# A nanobody against a YfcL family protein: mutant notes

The nanobody covers a mostly helical face of a YfcL family protein from Aliidiomarina, where a greasy, partly aromatic strip runs between acidic side chains. Both the complexes and the binding outcomes described here are computed, not measured.

Target sequence: MSNESAVSIIAYAEQLEPVFDHAVETGSDDELFASGYLRGHFDLIVAQCDLAGEHNPEQFWAQLDAALERSKEELNPQDRAHVQNMLTRLKDAG

Starting nanobody sequence: QVQLQESGGGLVQPGGSLRLSCAASGSISRLSRIGWYRQTPGNQRELVATIRLRSSPYYADSLKGRFTISRENAENTVYLQMNSLKPEDTAIYYCKYILIFGGYGFESYWGQGTQVTVSS

Backbone model:
């Protein structure tokens, strides 16, 4: 049932904005990099889900995880760890 | 918009040295990551080294001690000093920027690549 009590993925994503705001306000340089990197993938997956009519947060998180896995080779291990820490904080808030 | 220009590749004997340059047009922030990657035929690009302002560089484990990445603070240029070159270092070397937009996302930019050939 596509419209039963469902919150749009856009609205779901907007609830997570404070997590990114906190990282920007208080983060180290490494955390700021990780926040911006994760934010770029996050925003793209939100847009893709919205365009596809996919509003289930579980599917959103699965797609974000897959995107980060595909891109991890471009990052050194320290940056990967910071991105993962940021992702965990984001998931805990959702 | 950032454009990247690599230079410094060429043919060198085993044990020799080369210095690669990556010149960037546009602004570089202290949060950016600038790195060197290399690619052999039939394989994916692999990370060689990365650097940012005011941080220790990262090097792939197999390359430690032979390669040094550096950045000029007053210039938009990143260098890769390659010493003790081996035939297995033969590859196309690419420069890449990962640029963070004020905490709101990122863009990635690749250079055109420069060939390094270490003849046995």
């Amino acid at each position: 049932m596509s419209n039963e009590s469902a919150v749009s993925i856009i609205a779901y994503a907007e609830q997570l904005e404070p997590v990114f705001d906190h990282a920007v306000e208080t983060g180290s340089d490494d955390e700021l990099f990780a926040s911006g990197y994760l934010r770029g993938h996050f925003d793209l997956i939100v847009a893709q889900c919205d365009l596809a009519g996919e509003h289930n947060p579980e599917q959103f998180w699965a797609q974000l995880d897959a995107a980060l896995e595909r891109s991890k080779e471009e990052l050194n291990p320290q940056d990967r760890a910071h991105v993962q820490n940021m992702l965990t904080r984001l998931k805990d808030a959702g | 918009q950032v454009q990247l220009q690599e230079s410094g590749g060429g043919l060198v004997q085993p044990g020799g040295s080369l210095r690669l340059s990556c010149a960037a047009s546009g602004s570089i922030s202290r949060l950016s990551r600038i790195g060197w990657y290399r690619q052999t035929p039939g394989n994916q690009r692999e990370l060689v080294a990365t650097i940012r302002l005011r941080s220790s560089p990262y090097y792939a484990d197999s390359l430690k001690g032979r390669f040094t990445i550096s950045r000029e603070n007053a210039e938009n240029t990143v260098y890769l000093q390659m010493n003790s070159l081996k035939p297995e270092d033969t590859a196309i070397y690419y420069c890449k920027y990962i640029l963070i937009f004020g905490g709101y996302g990122f863009e990635s930019y690749w250079g055109q690549g420069t060939q390094v050939t270490v003849s046995s």

Numbers run sequentially along each chain. On the target, Phe33 and Tyr37 form the greasy centre, and Gly36 and Gly40 leave shallow spots beside them. Asp29, Asp30, Glu74 and Asp79 supply negative charge, while Asn76 and Pro77 lie at one edge. In the starting model, binder Arg30, Arg33, Arg52 and Lys96 form salt bridges with those acids. Binder Ile98, Ile100 and Phe106, all in CDR3, cover the greasy strip, and Thr50 and Tyr58 in CDR2 meet Asn76.

Each mutant below is compared with the parent sequence, meaning the best design up to that point.

## 1. Ile100 to Leu, Gly105 to Asn

This mutant edits two CDR3 positions, and it is a poorer predicted binder, so the parent sequence stays. In the parent, Ile100 lies against target Phe33, Gly36 and Tyr37, while Gly105 only grazes Gly36, Arg39 and Gly40. The mutant's modelled pose is too uncertain to show what replaces these contacts, and the two edits cannot be separated.

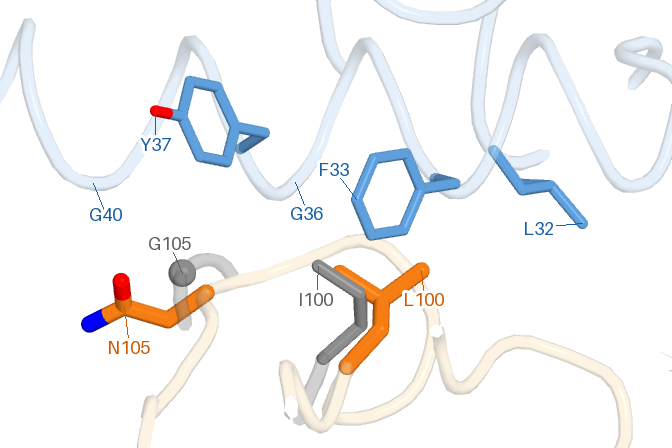
Close-up of Ile100 to Leu and Gly105 to Asn, with the old side chains in gray, the new ones in orange and target residues including Phe33, Gly36 and Tyr37 in blue. Only one of the repeated predictions is pictured each time, with dashes for its possible hydrogen bonds; a bond that most other predictions lack is treated as absent in the text.

## 2. Ile98 to Leu

With this single CDR3 edit, the modelled interface improves, and Leu98 joins the parent sequence. Ile98 touches target Phe33 and Glu74; Leu98 keeps Phe33 but meets Tyr37 instead of the acid. An aromatic neighbour probably suits a greasy side chain better than a charged one. Ile100 loses its contact with Gly36, evidently a tolerable cost.

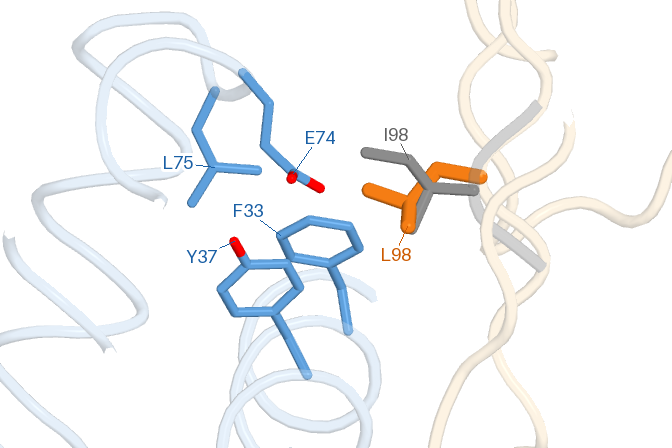
Close-up of Ile98 to Leu beside target Phe33, Tyr37, Glu74 and Leu75.

## 3. Thr50 to Ile, Arg54 to His, Gly105 to Asp

Two CDR2 edits and one in CDR3 give a mutant that ranks lower than the parent sequence, which is kept. Thr50 hydrogen-bonds to target Asn76, whereas Ile50 can only pack against it. His54 loses Arg54's light touch on Asp29, and Asp105 still just grazes the glycines and Arg39. Gly103 gains backbone hydrogen bonds to Ser35 and Gly36, but Leu98 leaves Tyr37. The lost polar contact at Asn76 may contribute, though no edit is isolated.

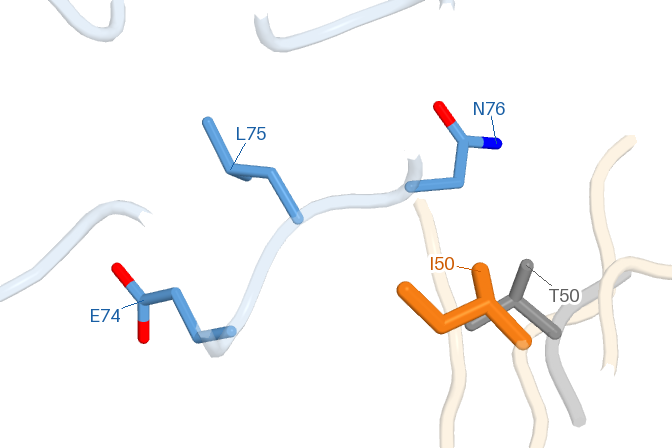
Close-up of Thr50 to Ile near target Glu74, Leu75 and Asn76.

## 4. Leu31 to Val

This CDR1 edit leaves predicted affinity about level, and the parent sequence keeps Leu31. Both side chains pack on target Asp29 and Leu32. Valine is smaller but equally greasy, which probably explains why so little changes.

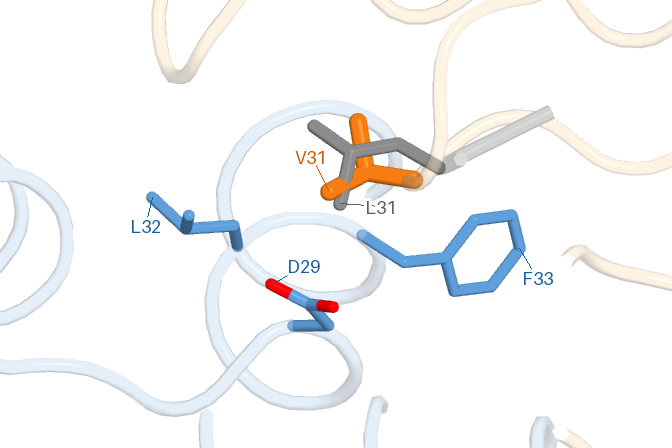
Close-up of Leu31 to Val beside target Asp29, Leu32 and Phe33.

## 5. Gly102 to Ile

Here a CDR3 glycine gains a large greasy side chain, and predicted affinity increases; Ile102 is carried forward. Gly102 offers only a backbone hydrogen bond with the backbone of target Gly36. That bond goes, but Ile102 packs on Val24, and Ile100 regains Gly36. The new contact between two greasy side chains likely outweighs the lost bond.

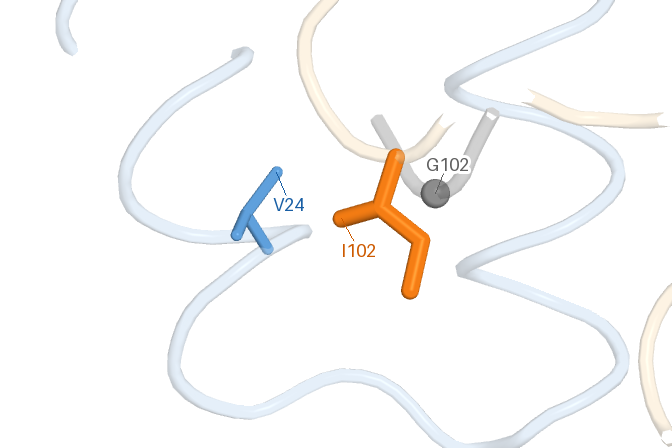
Close-up of Gly102 to Ile beside target Val24.

## 6. Phe106 to Gly

Removing this CDR3 side chain makes a far poorer predicted binder, and Phe106 remains in the parent sequence. The phenylalanine covers target Tyr37, Gly40 and His41. Glycine has no side chain to do so, which probably accounts for much of the drop, although the mutant's pose is too unsure to read in detail.

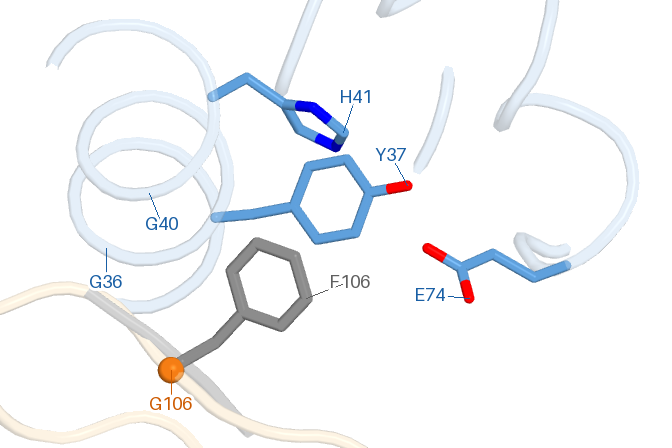
Close-up of Phe106 to Gly near target Tyr37, Gly40 and His41.

## 7. Arg33 to Leu, Tyr58 to Arg, Leu98 to Phe

This mutant combines edits in CDR1, CDR2 and CDR3, and it scores below the parent sequence, which stands. Leu33 keeps Phe33 on the target but gives up Arg33's salt bridges with Asp30 and Asp79, while Arg52 picks up one with Asp79. Arg58 trades Pro77 for Gln78. Phe98 reaches Phe33, Tyr37 and Glu74, yet Ile100 loses Tyr37. The bulkier Phe98 may crowd Ile100, but the drop cannot be assigned to any one edit.

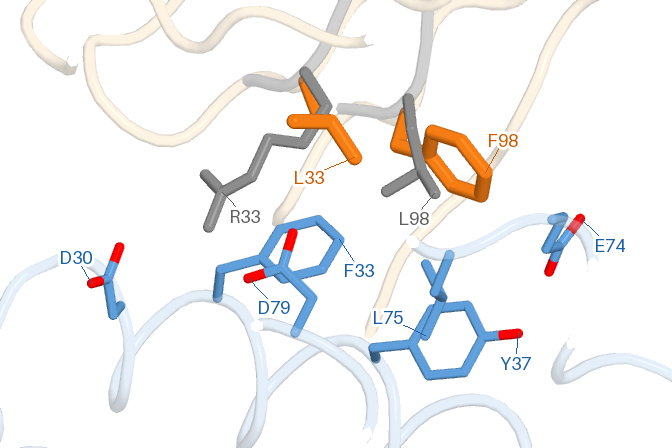
Close-up of Arg33 to Leu and Leu98 to Phe, with target Asp30, Phe33, Tyr37 and Asp79 among the residues drawn.

## 8. Leu31 to Val, Tyr58 to Trp, Phe101 to Leu

One edit in each CDR yields a mutant that ranks higher, and all three enter the parent sequence. The contacts do not explain the gain. Val31 still meets target Asp29 and Leu32, Trp58 still covers Asn76 and Pro77, and position 101 has no lasting contact before or after. Leu31 to Val is about neutral alone in an earlier parent, so the source of the improvement remains open.

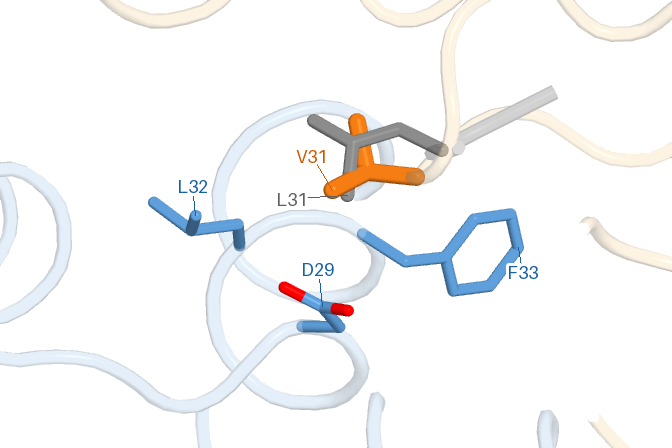
Close-up of Leu31 to Val beside target Asp29, Leu32 and Phe33.

## 9. Arg33 to His, Thr50 to Asn

With these CDR1 and CDR2 edits the modelled interface deteriorates, and neither is kept. His33 holds target Phe33 and hydrogen-bonds to Asp79, but loses Arg33's salt bridges with Asp30 and Asp79. Asn50 preserves the hydrogen bond to Asn76. Nearby, Arg30 drops its salt bridge with Asp29, and Val31 leaves Asp29 and Leu32. Weaker charge pairing is a likely factor, with the two edits still entangled.

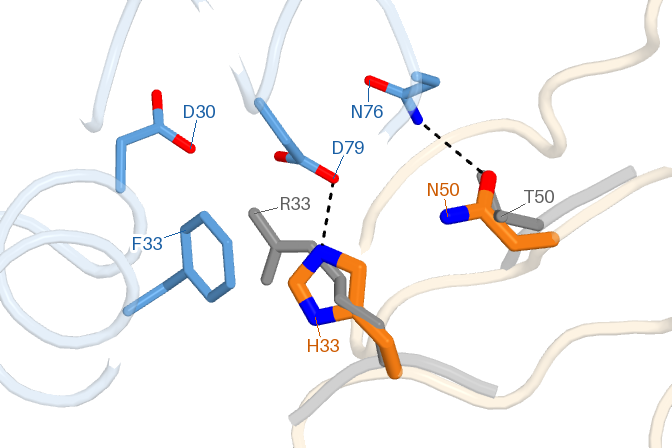
Close-up of Arg33 to His and Thr50 to Asn near target Asp30, Phe33, Asn76 and Asp79.

## 10. Arg33 to Leu, Tyr104 to Val

This pair, in CDR1 and CDR3, is a better predicted binder, and both edits carry forward. Leu33 gives up the salt bridges with target Asp30 and Asp79 but stays on Phe33, where Val31 and Arg52 now join it. Leu98 also gains Glu74, while framework Leu47 leaves Asn76. Position 104 only brushes Arg39 and Asp43 either way. A greasier cluster around Phe33 may compensate for the lost charge pairs, though Tyr104 to Val could also contribute.

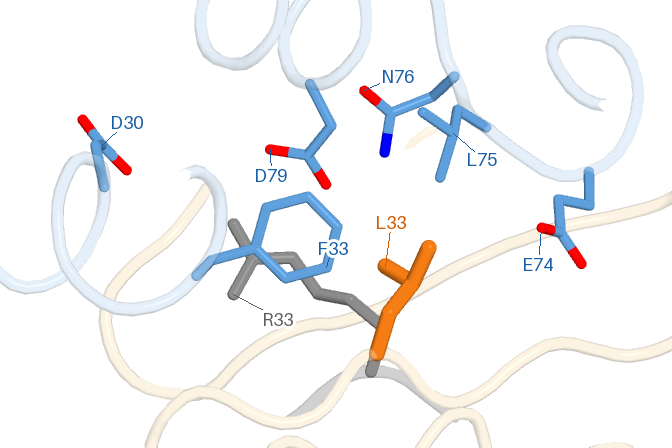
Close-up of Arg33 to Leu near target Asp30, Phe33, Glu74 and Asp79.

## 11. Ile100 to Phe

Enlarging this CDR3 side chain causes a large decrease in predicted affinity, so Ile100 stays. Phe100 keeps only Gly36 of the set Phe33, Gly36 and Tyr37. Contacts elsewhere change too: Arg30 loses its salt bridge with Asp29, and Val31 leaves Asp29 and Leu32, while Arg52 and Trp58 gain hydrogen bonds to the Asp29 backbone and to Gln78. The larger ring probably does not fit here without shifting the binder.

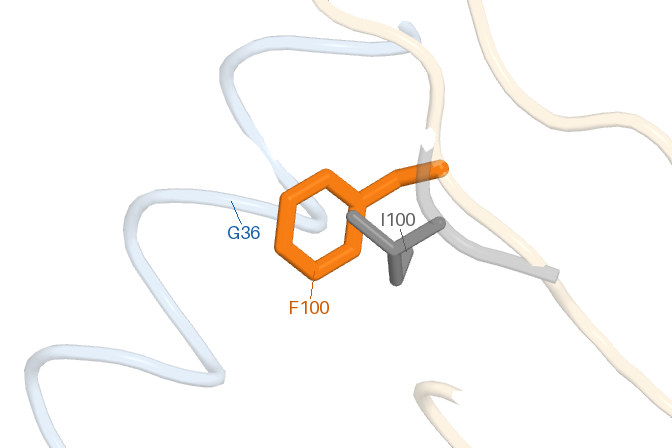
Close-up of Ile100 to Phe beside target Gly36, with the old binder laid onto the new pose.

## 12. Arg54 to Tyr

This CDR2 edit scores about the same as the parent sequence, which keeps Arg54. The arginine has a salt bridge with target Asp29; the uncharged Tyr54 merely grazes it. Arg30 also pairs with Asp29, which may be why the loss matters so little.

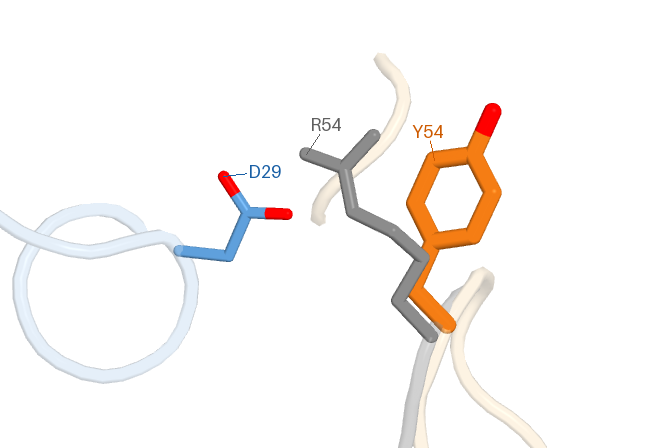
Close-up of Arg54 to Tyr near target Asp29.

## 13. Leu53 to Val

Trimming this CDR2 side chain makes no real difference to the predicted ranking, and Leu53 remains. Leucine and valine alike come only lightly into contact with target Asp29, so there is probably little here to gain or lose.

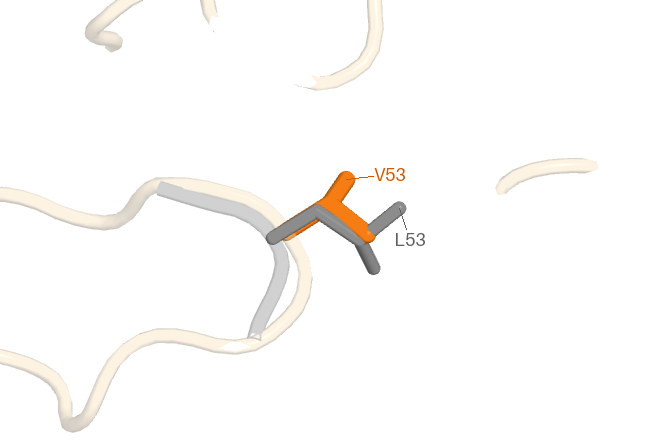
Close-up of Leu53 to Val, with no target residue close enough to be drawn.

## 14. Arg52 to Tyr

Replacing this CDR2 arginine produces a far poorer predicted binder, and the parent sequence is unchanged. Arg52 forms salt bridges with target Asp30 and Asp79 while lying on Phe33. Tyr52 keeps Phe33 and hydrogen-bonds to Asp79, but it has no positive charge to balance the two acids, the likeliest reason for the fall. Arg54's salt bridge with Asp29 and Leu98's contact with Glu74 vanish as well.

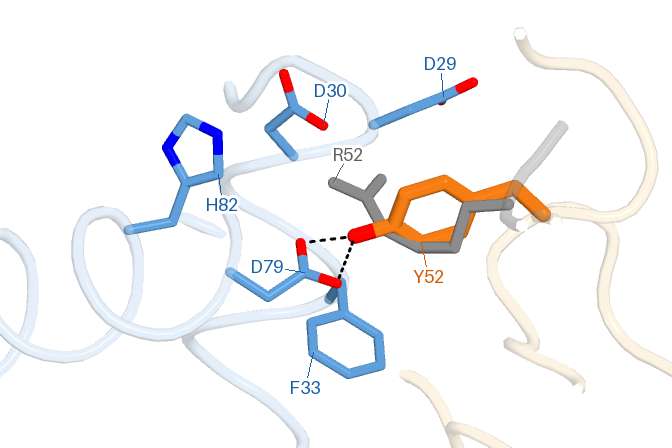
Close-up of Arg52 to Tyr near target Asp30, Phe33 and Asp79.

## 15. Trp58 to Tyr

Going back to tyrosine at this CDR2 position leaves the prediction essentially unchanged, and Trp58 stays. Either aromatic ring covers target Asn76 and Pro77, which probably explains the tie. Framework Tyr37 also packs on Glu74 in the mutant.

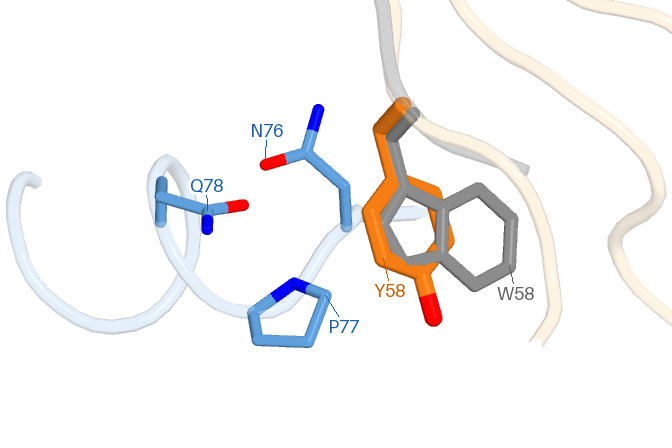
Close-up of Trp58 to Tyr beside target Asn76, Pro77 and Gln78.

## 16. Arg30 to Lys

This CDR1 edit ranks level with the parent sequence, which retains Arg30. Both side chains are positively charged and both form the salt bridge with target Asp29, so near-equivalence is plausible.

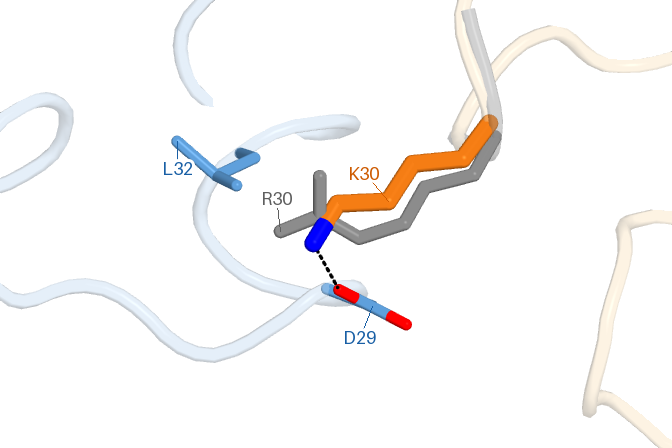
Close-up of Arg30 to Lys near target Asp29 and Leu32.

## 17. Gly105 to Asp

Tested alone, this CDR3 edit is a poorer predicted binder, and Gly105 is kept. Asp105 still grazes target Gly36 and Gly40 but no longer Arg39, and Ile102 loses Val24. The added side chain probably disturbs how CDR3 settles on the target.

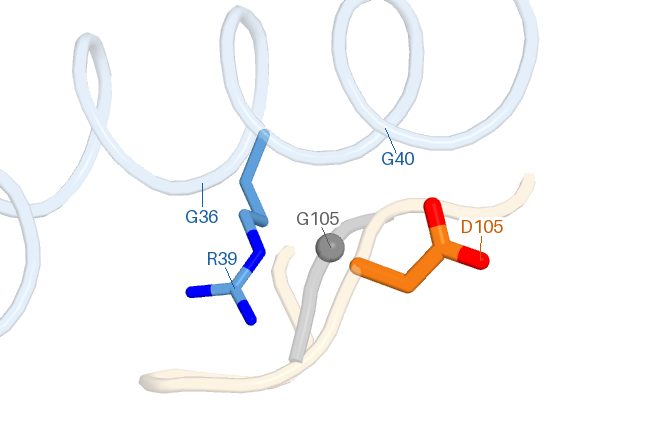
Close-up of Gly105 to Asp near target Gly36, Arg39 and Gly40.

## The final design

The overall best is the parent sequence from mutant 10, predicted to be a far better binder than the start. It carries Val31, Leu33, Trp58, Leu98, Leu101, Ile102 and Val104.

Final sequence: QVQLQESGGGLVQPGGSLRLSCAASGSISRVSLIGWYRQTPGNQRELVATIRLRSSPWYADSLKGRFTISRENAENTVYLQMNSLKPEDTAIYYCKYLLILIGVGFESYWGQGTQVTVSS

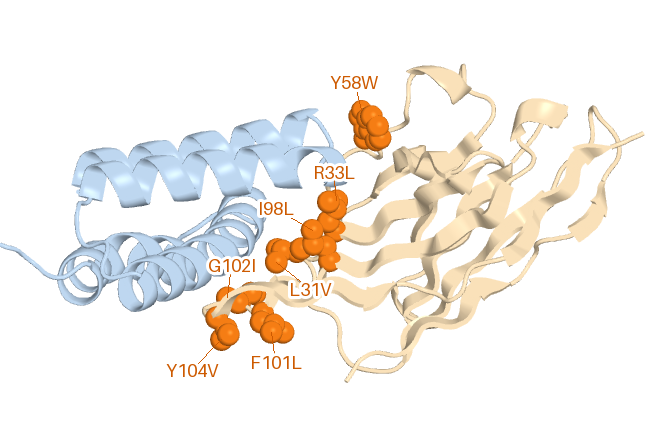
The whole final complex, with the target in pale blue, the binder in pale orange and the side chains that differ from the start as orange spheres.

## What this target wants from a binder

The predictions favor a greasy CDR3 surface over target Phe33, Tyr37 and Val24. Position 100 wants isoleucine: phenylalanine alone is far worse, and leucine falls short in a paired edit. Leucine suits position 98, isoleucine suits 102, and 106 needs more than glycine, with phenylalanine the side chain that works here.

Positive charge matters most at position 52, where arginine faces Asp30 and Asp79. At position 30, arginine and lysine are interchangeable, and position 54 tolerates losing its charge. Leucine at 33 appears in both a better and a poorer combination, so its value seems to depend on its company.

Near Asn76 and Pro77, tyrosine and tryptophan serve equally at position 58. Thr50 is a sensible residue to keep, though its replacements are tested only alongside other edits. Position 105 is best left as glycine: aspartate is worse alone, and every combination that changes it also ranks lower. Leucine and valine are near-equal at positions 31 and 53, so edits there promise little.